The target was ATP synthase subunit delta from Eubacterium.

Target sequence: MIEVTIQAVNNAKVLYGLNLDRSEVESVEKIFSLTPLLQETINNPTIPKEVKVNIIGKVFSSENISEKLIRFLQVMCKNNQADDMKAIFEQYYLYYDQMNKIIHAKLICTSSFTDAEKQEADNILKEKYADYKVILTQEIDDTLLGGYVLRIGNHEYDKSYKERLRQLQEKITGR

Starting minibinder sequence: SIEELLEEVKKKYKKAKKELEEFEKNNKDKDDKEIKEKREIMSAELAQILVIIDLLEYELKQQ

Predicted complex (target, then binder):
């Protein structure tokens, strides 16, 4: 198994404890992802920490970002804990989802996906994940031959024609 | 020179910032996905220019 650094997990929990709007954290992460020079500058050991801290302040002060979040980023930089901000944001979202009972589901279907099939998928979610806020995204994959696959958490519900044909073949052969 | 480059980059910043401000004014209270994505791209462009400005100012101090 691939381990996640304890430092990244702990820093993500600290970030969560600031009680920020998730959208604010998402805005900061987006700037990091779209501005690779920012992370590269933070990771450059020839640049003094005070220059890095000042850059963080200037970049995020213009973005309607709370002083708490700006300060968190600056402290991370001072402590040499900002080398992999992507990991910290990823752990933050996982922890956020855990603490708020949010689960993500993917519905993989075909171009001929029907309302009846949608209702069946919705019933699975209602039956098994009633206590969760389910965030459902939909993708098209016509190689399924029909039907759909619902992936949620560590579970997969394969209702594709491909799977139905496999099951029928087993029944016919008795194996 | 560093000073000349810094002044040109600062001009780019002012122009880009004004463009973002006009975009936000023209799309105030809109929250559709397309508007949010464009704002993010414009914000990232400003962020990159600010990093360049601060790095140039640091280099100028080293002279």
């Amino acid at each position: 198994m691939i381990e996640v650094t304890i430092q990244a997990v702990n820093n993500a929990k600290v970030l969560y404890g600031l009680n920020l709007d998730r959208s604010e954290v998402e805005s900061v992460e987006k700037i990091f992802s779209l501005t690779p020079l920012l992370q590269e500058t933070i990771n450059n050991p020839t640049i003094p920490k005070e220059v890095k801290v000042n850059i963080i302040g200037k970049v995020f002060s213009s973005e309607n970002i709370s002083e708490k979040l700006i300060r968190f980023l600056q402290v991370m930089c001072k402590n040499n804990q900002a080398d992999d901000m992507k990991a910290i944001f990823e752990q933050y979202y996982l922890y956020y989802d855990q603490m708020n009972k949010i689960i993500h589901a993917k519905l993989i279907c075909t171009s001929s996906f029907t309302d009846a099939e949608k209702q069946e998928a919705d019933n699975i979610l209602k039956e098994k994940y009633a206590d969760y806020k389910v965030i459902l995204t939909q993708e098209i994959d016509d190689t399924l031959l029909g039907g759909y696959v619902l992936r949620i958490g560590n579970h997969e519900y394969d209702k594709s024609y491909k799977e139905r044909l496999r099951q029928l073949q087993e029944k016919i052969t008795g194996r | 020179s560093i000073e000349e480059l810094l002044e040109e980059v600062k001009k780019k910043y002012k122009k880009a910032k004004k463009e973002l401000e006009e975009f936000e004014k023209n799309n105030k209270d809109k929250d559709d996905k397309e508007i949010k994505e464009k704002r993010e791209i414009m914000s990232a462009e400003l962020a990159q220019i600010l990093v360049i400005i601060d790095l140039l100012e640091y280099e100028l101090k080293q002279q």

Nothing here was measured: structures and binding outcomes alike were computational predictions.

## Design 1: S43A

S43A in the binder left predicted binding about as it was. Ser43, on the binder's second helix, only grazed target Glu63, and alanine did the same, suggesting that the hydroxyl contributed little. The starting design remained the template for the next replacement.

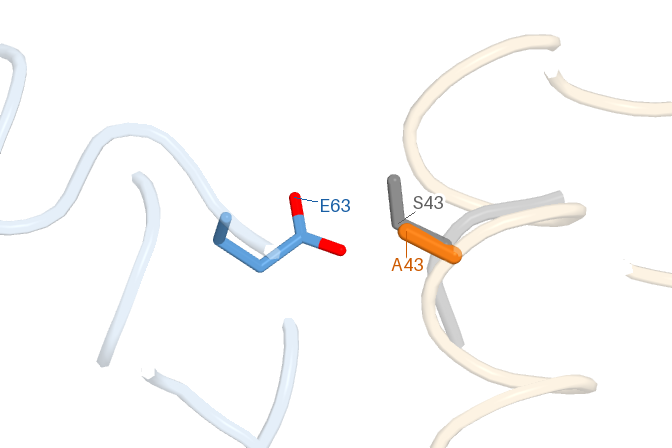
S43A beside target Glu63, with the old side chain in gray, the new one in orange and the target residue in blue. Each close-up shows one of several predicted models, with close polar atoms joined by dashes; the text follows the consensus of the predictions, so the two can differ.

## Design 2: L50F

With L50F, the binder was expected to bind far less tightly. Leu50, on helix 2, had rested against target Val59, whereas the phenylalanine variant could not be placed reliably. The larger, rigid ring may not have fitted where leucine did. Leu50 was kept.

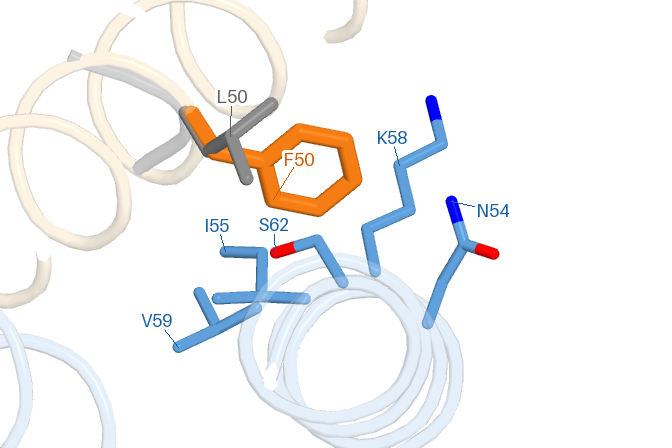
L50F laid onto the template's pose, near target Ile55, Lys58, Val59 and Ser62.

## Design 3: I49L

Engineering I49L into the binder gave the target a tighter predicted partner. Neither isoleucine nor leucine at this helix 2 position kept steady contact with the target, so the contacts did not explain the gain. Leucine favors helices more than isoleucine does and may have steadied the binder's fold. This design became the template.

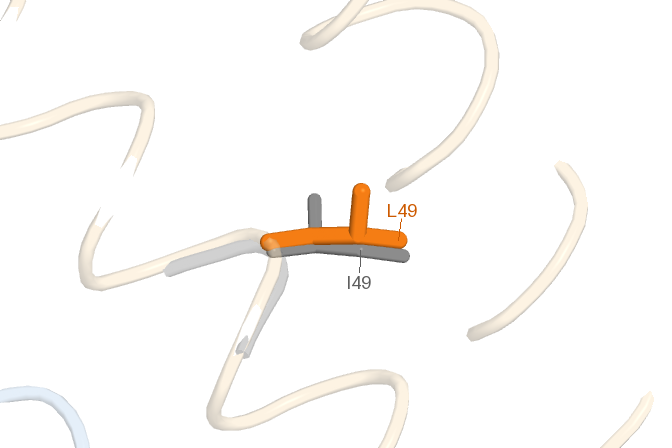
I49L, with no target residue close enough to be drawn.

## Design 4: V51Q

In the model, V51Q rendered the binder far less sticky toward the target. The binder's Val51, on helix 2, had nestled among target Leu37, Leu38 and Ile55. The variant adopted a different pose, with its glutamine against target Asn79. Burying a polar amide in the original hydrophobic patch was probably too costly. The template stood.

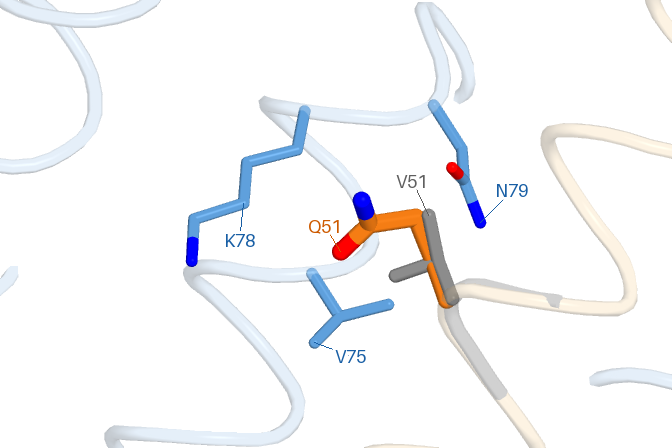
V51Q, with the old binder laid onto the new pose near target Val75, Lys78 and Asn79.

## Design 5: Q48F

Q48F in the binder greatly weakened predicted binding. Gln48, on helix 2, had only brushed target Thr35 and Leu37, and with phenylalanine no dependable complex emerged. Light contact apparently did not mean there was room for an aromatic ring. The replacement was dropped.

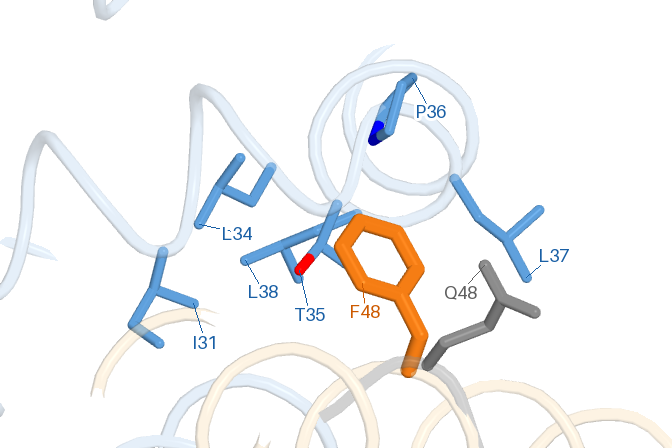
Q48F laid onto the template's pose, near target Leu34, Thr35, Pro36 and Leu37.

## Design 6: L55I+E57L

With L55I+E57L, the binder was expected to bind much less tightly. On helix 2, Leu55 had lain against target Ile47 and Ile55, while Glu57 just reached target Lys58. The variant's placement was uncertain. Altered branching at position 55 or the loss of a negative charge near the lysine could have been responsible. Neither replacement was kept.

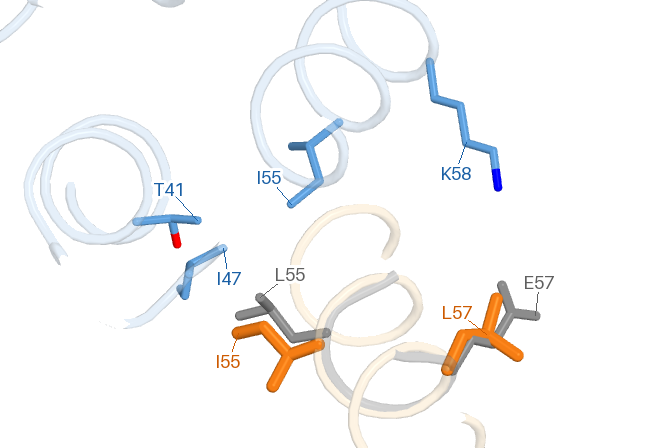
L55I+E57L laid onto the template's pose, with target Thr41, Ile47, Ile55 and Lys58.

## Design 7: S43V+A47Y

Building in S43V+A47Y made the binder a far looser predicted partner. In the template's helix 2, Ser43 hydrogen-bonded to target Glu63, and Ala47 lightly met target Ile31, Thr35 and Val59. No trustworthy binding mode was found for the variant. Crowding by tyrosine seemed plausible, although valine also removed a hydroxyl, and the effects were not separated. The template was unchanged.

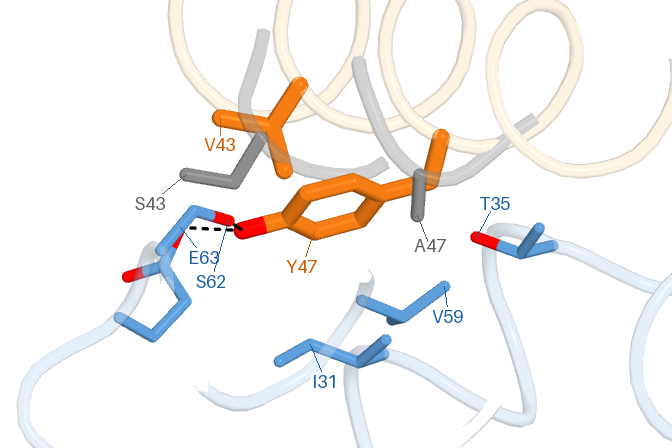
S43V+A47Y among target Ile31, Thr35, Val59, Ser62 and Glu63.

## Design 8: I52P+Y58E

As modelled, I52P+Y58E left the binder much less sticky. On helix 2, Ile52 had covered target Leu37, and Tyr58 had leaned on target Pro48 and Val51. The new contacts could not be assigned with confidence. Proline may have disrupted the helix, and glutamate was probably a poor match for a nonpolar surface. Both were discarded.

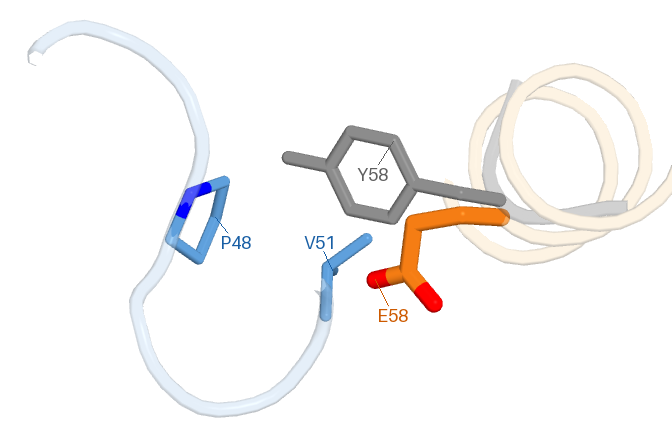
The Y58E replacement beside target Pro48 and Val51.

## Design 9: Y58N

Y58N in the binder weakened predicted binding. Asparagine still met target Val51 but lost the tyrosine's contact with target Pro48. A salt bridge formed between binder Glu57 and target Lys58, yet it apparently did not make up for the broad surface of the ring. Tyr58 stayed.

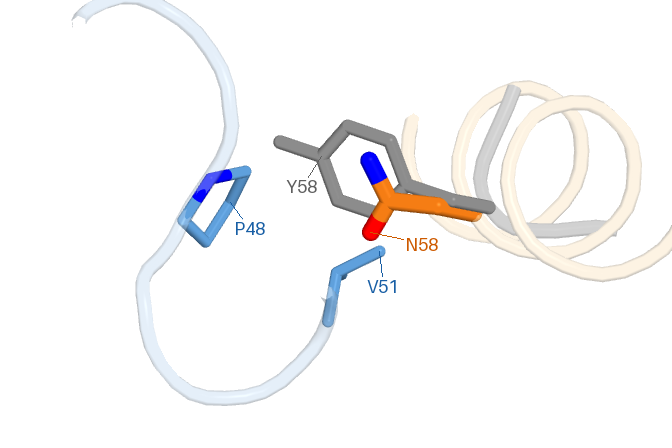
Y58N beside target Pro48 and Val51.

## Design 10: I52G

With I52G, the binder was expected to bind less tightly. Glycine scarcely reached target Leu37, which isoleucine had covered. Binder Gln48 settled against target Thr35 and Leu37, and binder Leu55 also met that leucine, while binder Asp54 lost its hydrogen bond to target Asn54. The neighbors seemed unable to substitute fully for the missing hydrophobic side chain. Ile52 was retained.

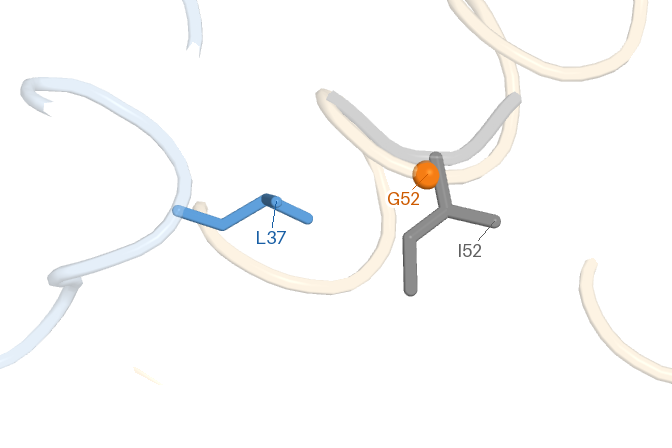
I52G next to target Leu37.

## Design 11: A44W

Once A44W was introduced, the target was predicted to find the binder a much looser partner. Ala44, on helix 2, had sat against target Leu34 and made a backbone hydrogen bond to target Thr35. The variant found no convincing position, probably because so close an approach left no space for tryptophan. The template stood.

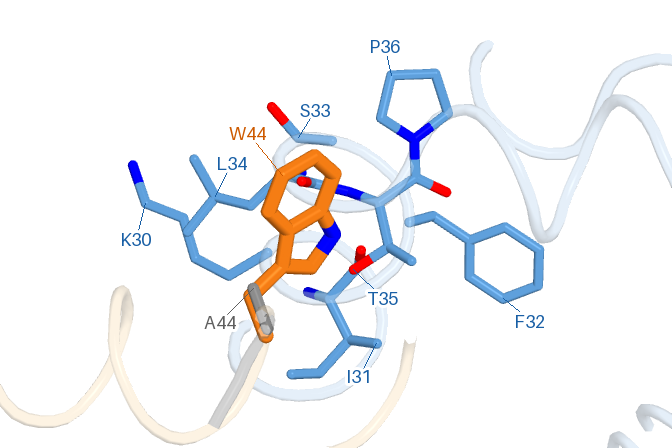
A44W laid onto the template's pose, with target residues Lys30 through Pro36.

## Design 12: A44I+Y58I

In the prediction, A44I+Y58I made the binder far less sticky. Ala44 had adjoined target Leu34 and Thr35, and Tyr58 target Pro48 and Val51, but the variant had no reliable placement. Isoleucine may have been too bulky at the first site, too unlike a flat ring at the second, or both. Neither was carried forward.

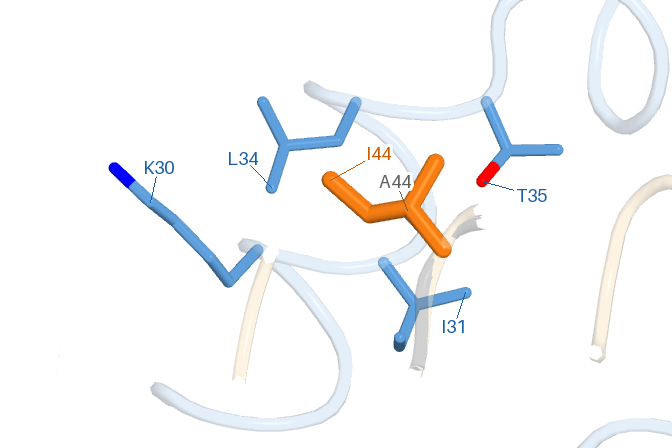
A44I laid onto the template's pose, near target Lys30, Ile31, Leu34 and Thr35.

## Design 13: A44Y+I52M

A44Y+I52M in the binder sharply weakened computed binding. The complex was too uncertain to show what replaced the contacts of Ala44 with target Leu34 and Thr35, or of Ile52 with target Leu37. The result fitted crowding at position 44, as inferred for tryptophan, though methionine could have contributed. The template was kept.

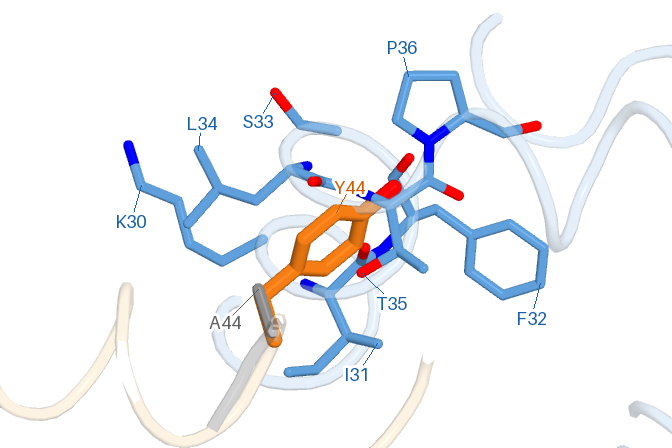
A44Y laid onto the template's pose, with target residues Lys30 through Pro36.

## Design 14: A47P

With A47P, the binder was expected to bind far less tightly. Ala47 had skimmed target Ile31, Thr35 and Val59, while the proline variant gave no well-defined complex. Proline lacks the backbone amide hydrogen that a helix relies on, so it probably distorted helix 2 within the binding face. Ala47 stayed.

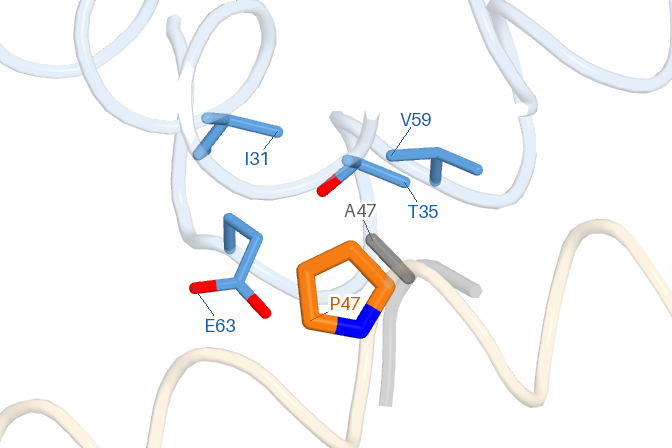
A47P among target Ile31, Thr35, Val59 and Glu63.

## Design 15: E8A+E21N

Engineering in E8A+E21N gave the target an essentially unchanged partner, by prediction. Both positions lay on the binder's first helix and had no lasting target contact before or after, which likely accounted for the tolerance. The replacements were not adopted.

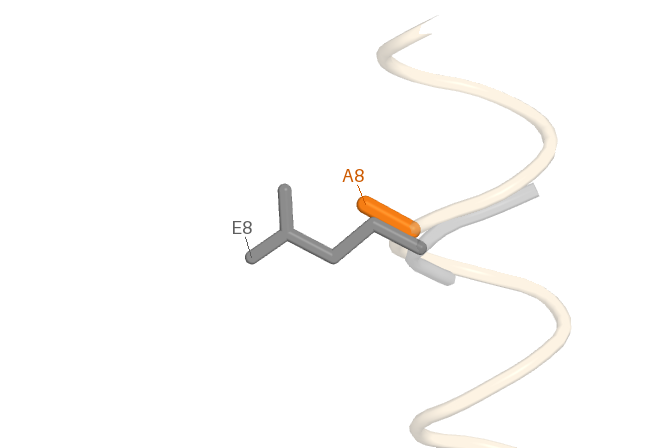
The E8A replacement, with no target residue near enough to be drawn.

## Design 16: E40Y+Y58K

In the model, E40Y+Y58K rendered the binder much less sticky. Glu40, on helix 2, had lain along target Lys30, and Tyr58 against target Pro48 and Val51. The variant's binding mode was unresolved. It gave up both an acid beside a lysine and a ring on a nonpolar patch, and either loss might have mattered. Both replacements were dropped.

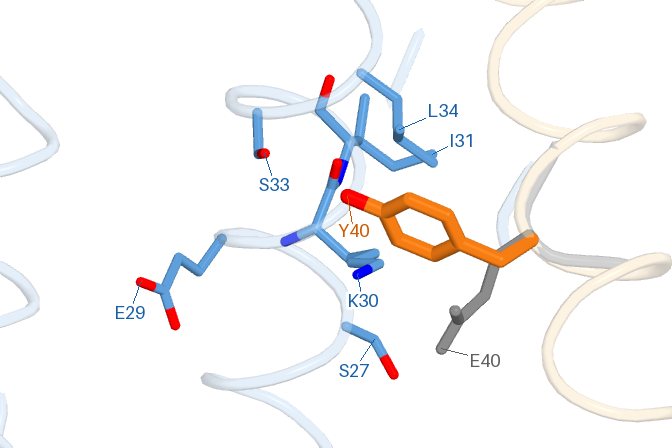
E40Y laid onto the template's pose, near target Glu29, Lys30, Ser33 and Leu34.

## Design 17: E40D+D54G

E40D+D54G in the binder greatly strengthened predicted binding. Asp40 rested on target Lys30 as glutamate had, keeping the charge on a shorter side chain. Asp54, also on helix 2, had hydrogen-bonded to target Asn54, pressed against target Ile55 and Lys58, and formed a salt bridge with that lysine. Gly54 only grazed target Val51, Ile55 and Lys58, and binder Glu57 took over the salt bridge.

The contacts alone did not explain so large a gain. Removing Asp54 may have relieved crowding or spared the cost of partly burying a charge, but neither replacement was tested alone. Both were carried into the new template.

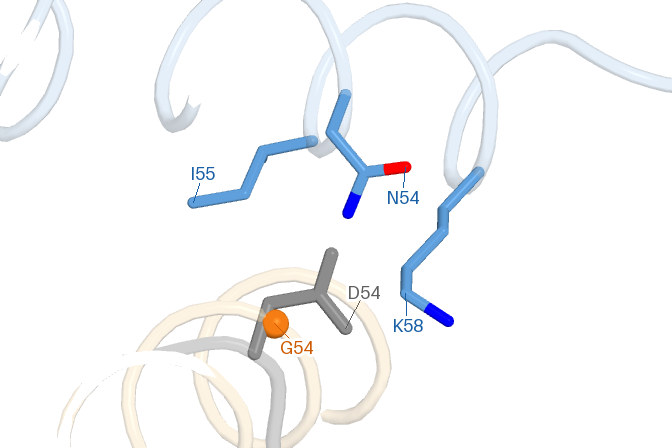
The D54G replacement beside target Asn54, Ile55 and Lys58.

## Design 18: E8A+S43A

With E8A+S43A, the binder was expected to bind about as tightly as the template. Position 8 stayed clear of the target. Ser43 had brushed target Ile31, and alanine brushed target Glu63 instead, again suggesting a marginal role. The template did not change.

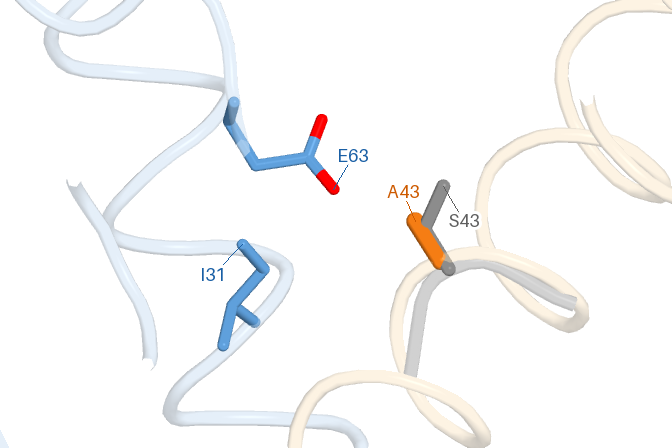
The S43A replacement with target Ile31 and Glu63.

## Design 19: Y58R

Putting Y58R into the binder produced a far looser predicted partner. Tyrosine had covered target Pro48 and Val51, and with arginine the binder could not be positioned with any certainty. A long, charged side chain probably suited this nonpolar patch poorly. Tyr58 was kept.

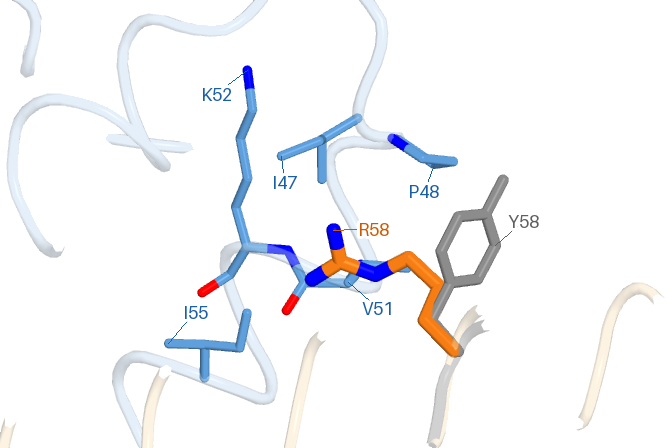
Y58R laid onto the template's pose, near target Ile47, Pro48, Val51 and Lys52.

## Final design

The best design overall was design 17, carrying E40D+I49L+D54G relative to the start. It was predicted to bind far more tightly than the starting binder, and its interface was modelled with confidence.

Final sequence: SIEELLEEVKKKYKKAKKELEEFEKNNKDKDDKEIKEKRDIMSAELAQLLVIIGLLEYELKQQ

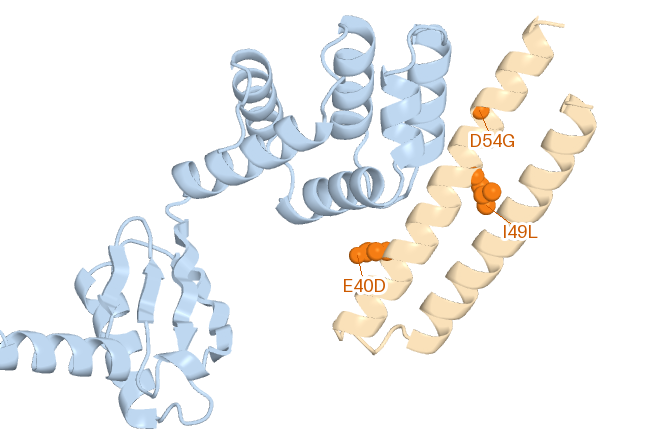
The whole final complex, with the target in pale blue, the binder in pale orange and the changes E40D+I49L+D54G as orange spheres.

## What the predictions favored

The predictions favored a largely hydrophobic face on the binder's second helix. At its center, binder Val51 met target Leu37, Leu38 and Ile55. Around it, aliphatic side chains covered nonpolar surface: Leu50 on target Val59, Ile52 on target Leu37, and Leu55 on target Ile47 and Ile55. The ring of Tyr58, on target Pro48 and Val51, was preferred to asparagine or arginine.

Small residues were favored where the helix ran close to the target, with Ala44 against target Leu34 and Thr35, and Ala47 against target Ile31 and Thr35. Acids met the flanking lysines, Asp40 resting on target Lys30 and Glu57 pairing with target Lys58. Gly54 was favored in combination with Asp40, and Leu49 helped without steady target contact.

The predictions argued against aromatic bulk at binder positions 44, 48 and 50, a polar amide at 51, removal of the side chain at 52, and proline within the binding helix. The replacements tried at positions 8 and 21, and alanine at 43, made little predicted difference.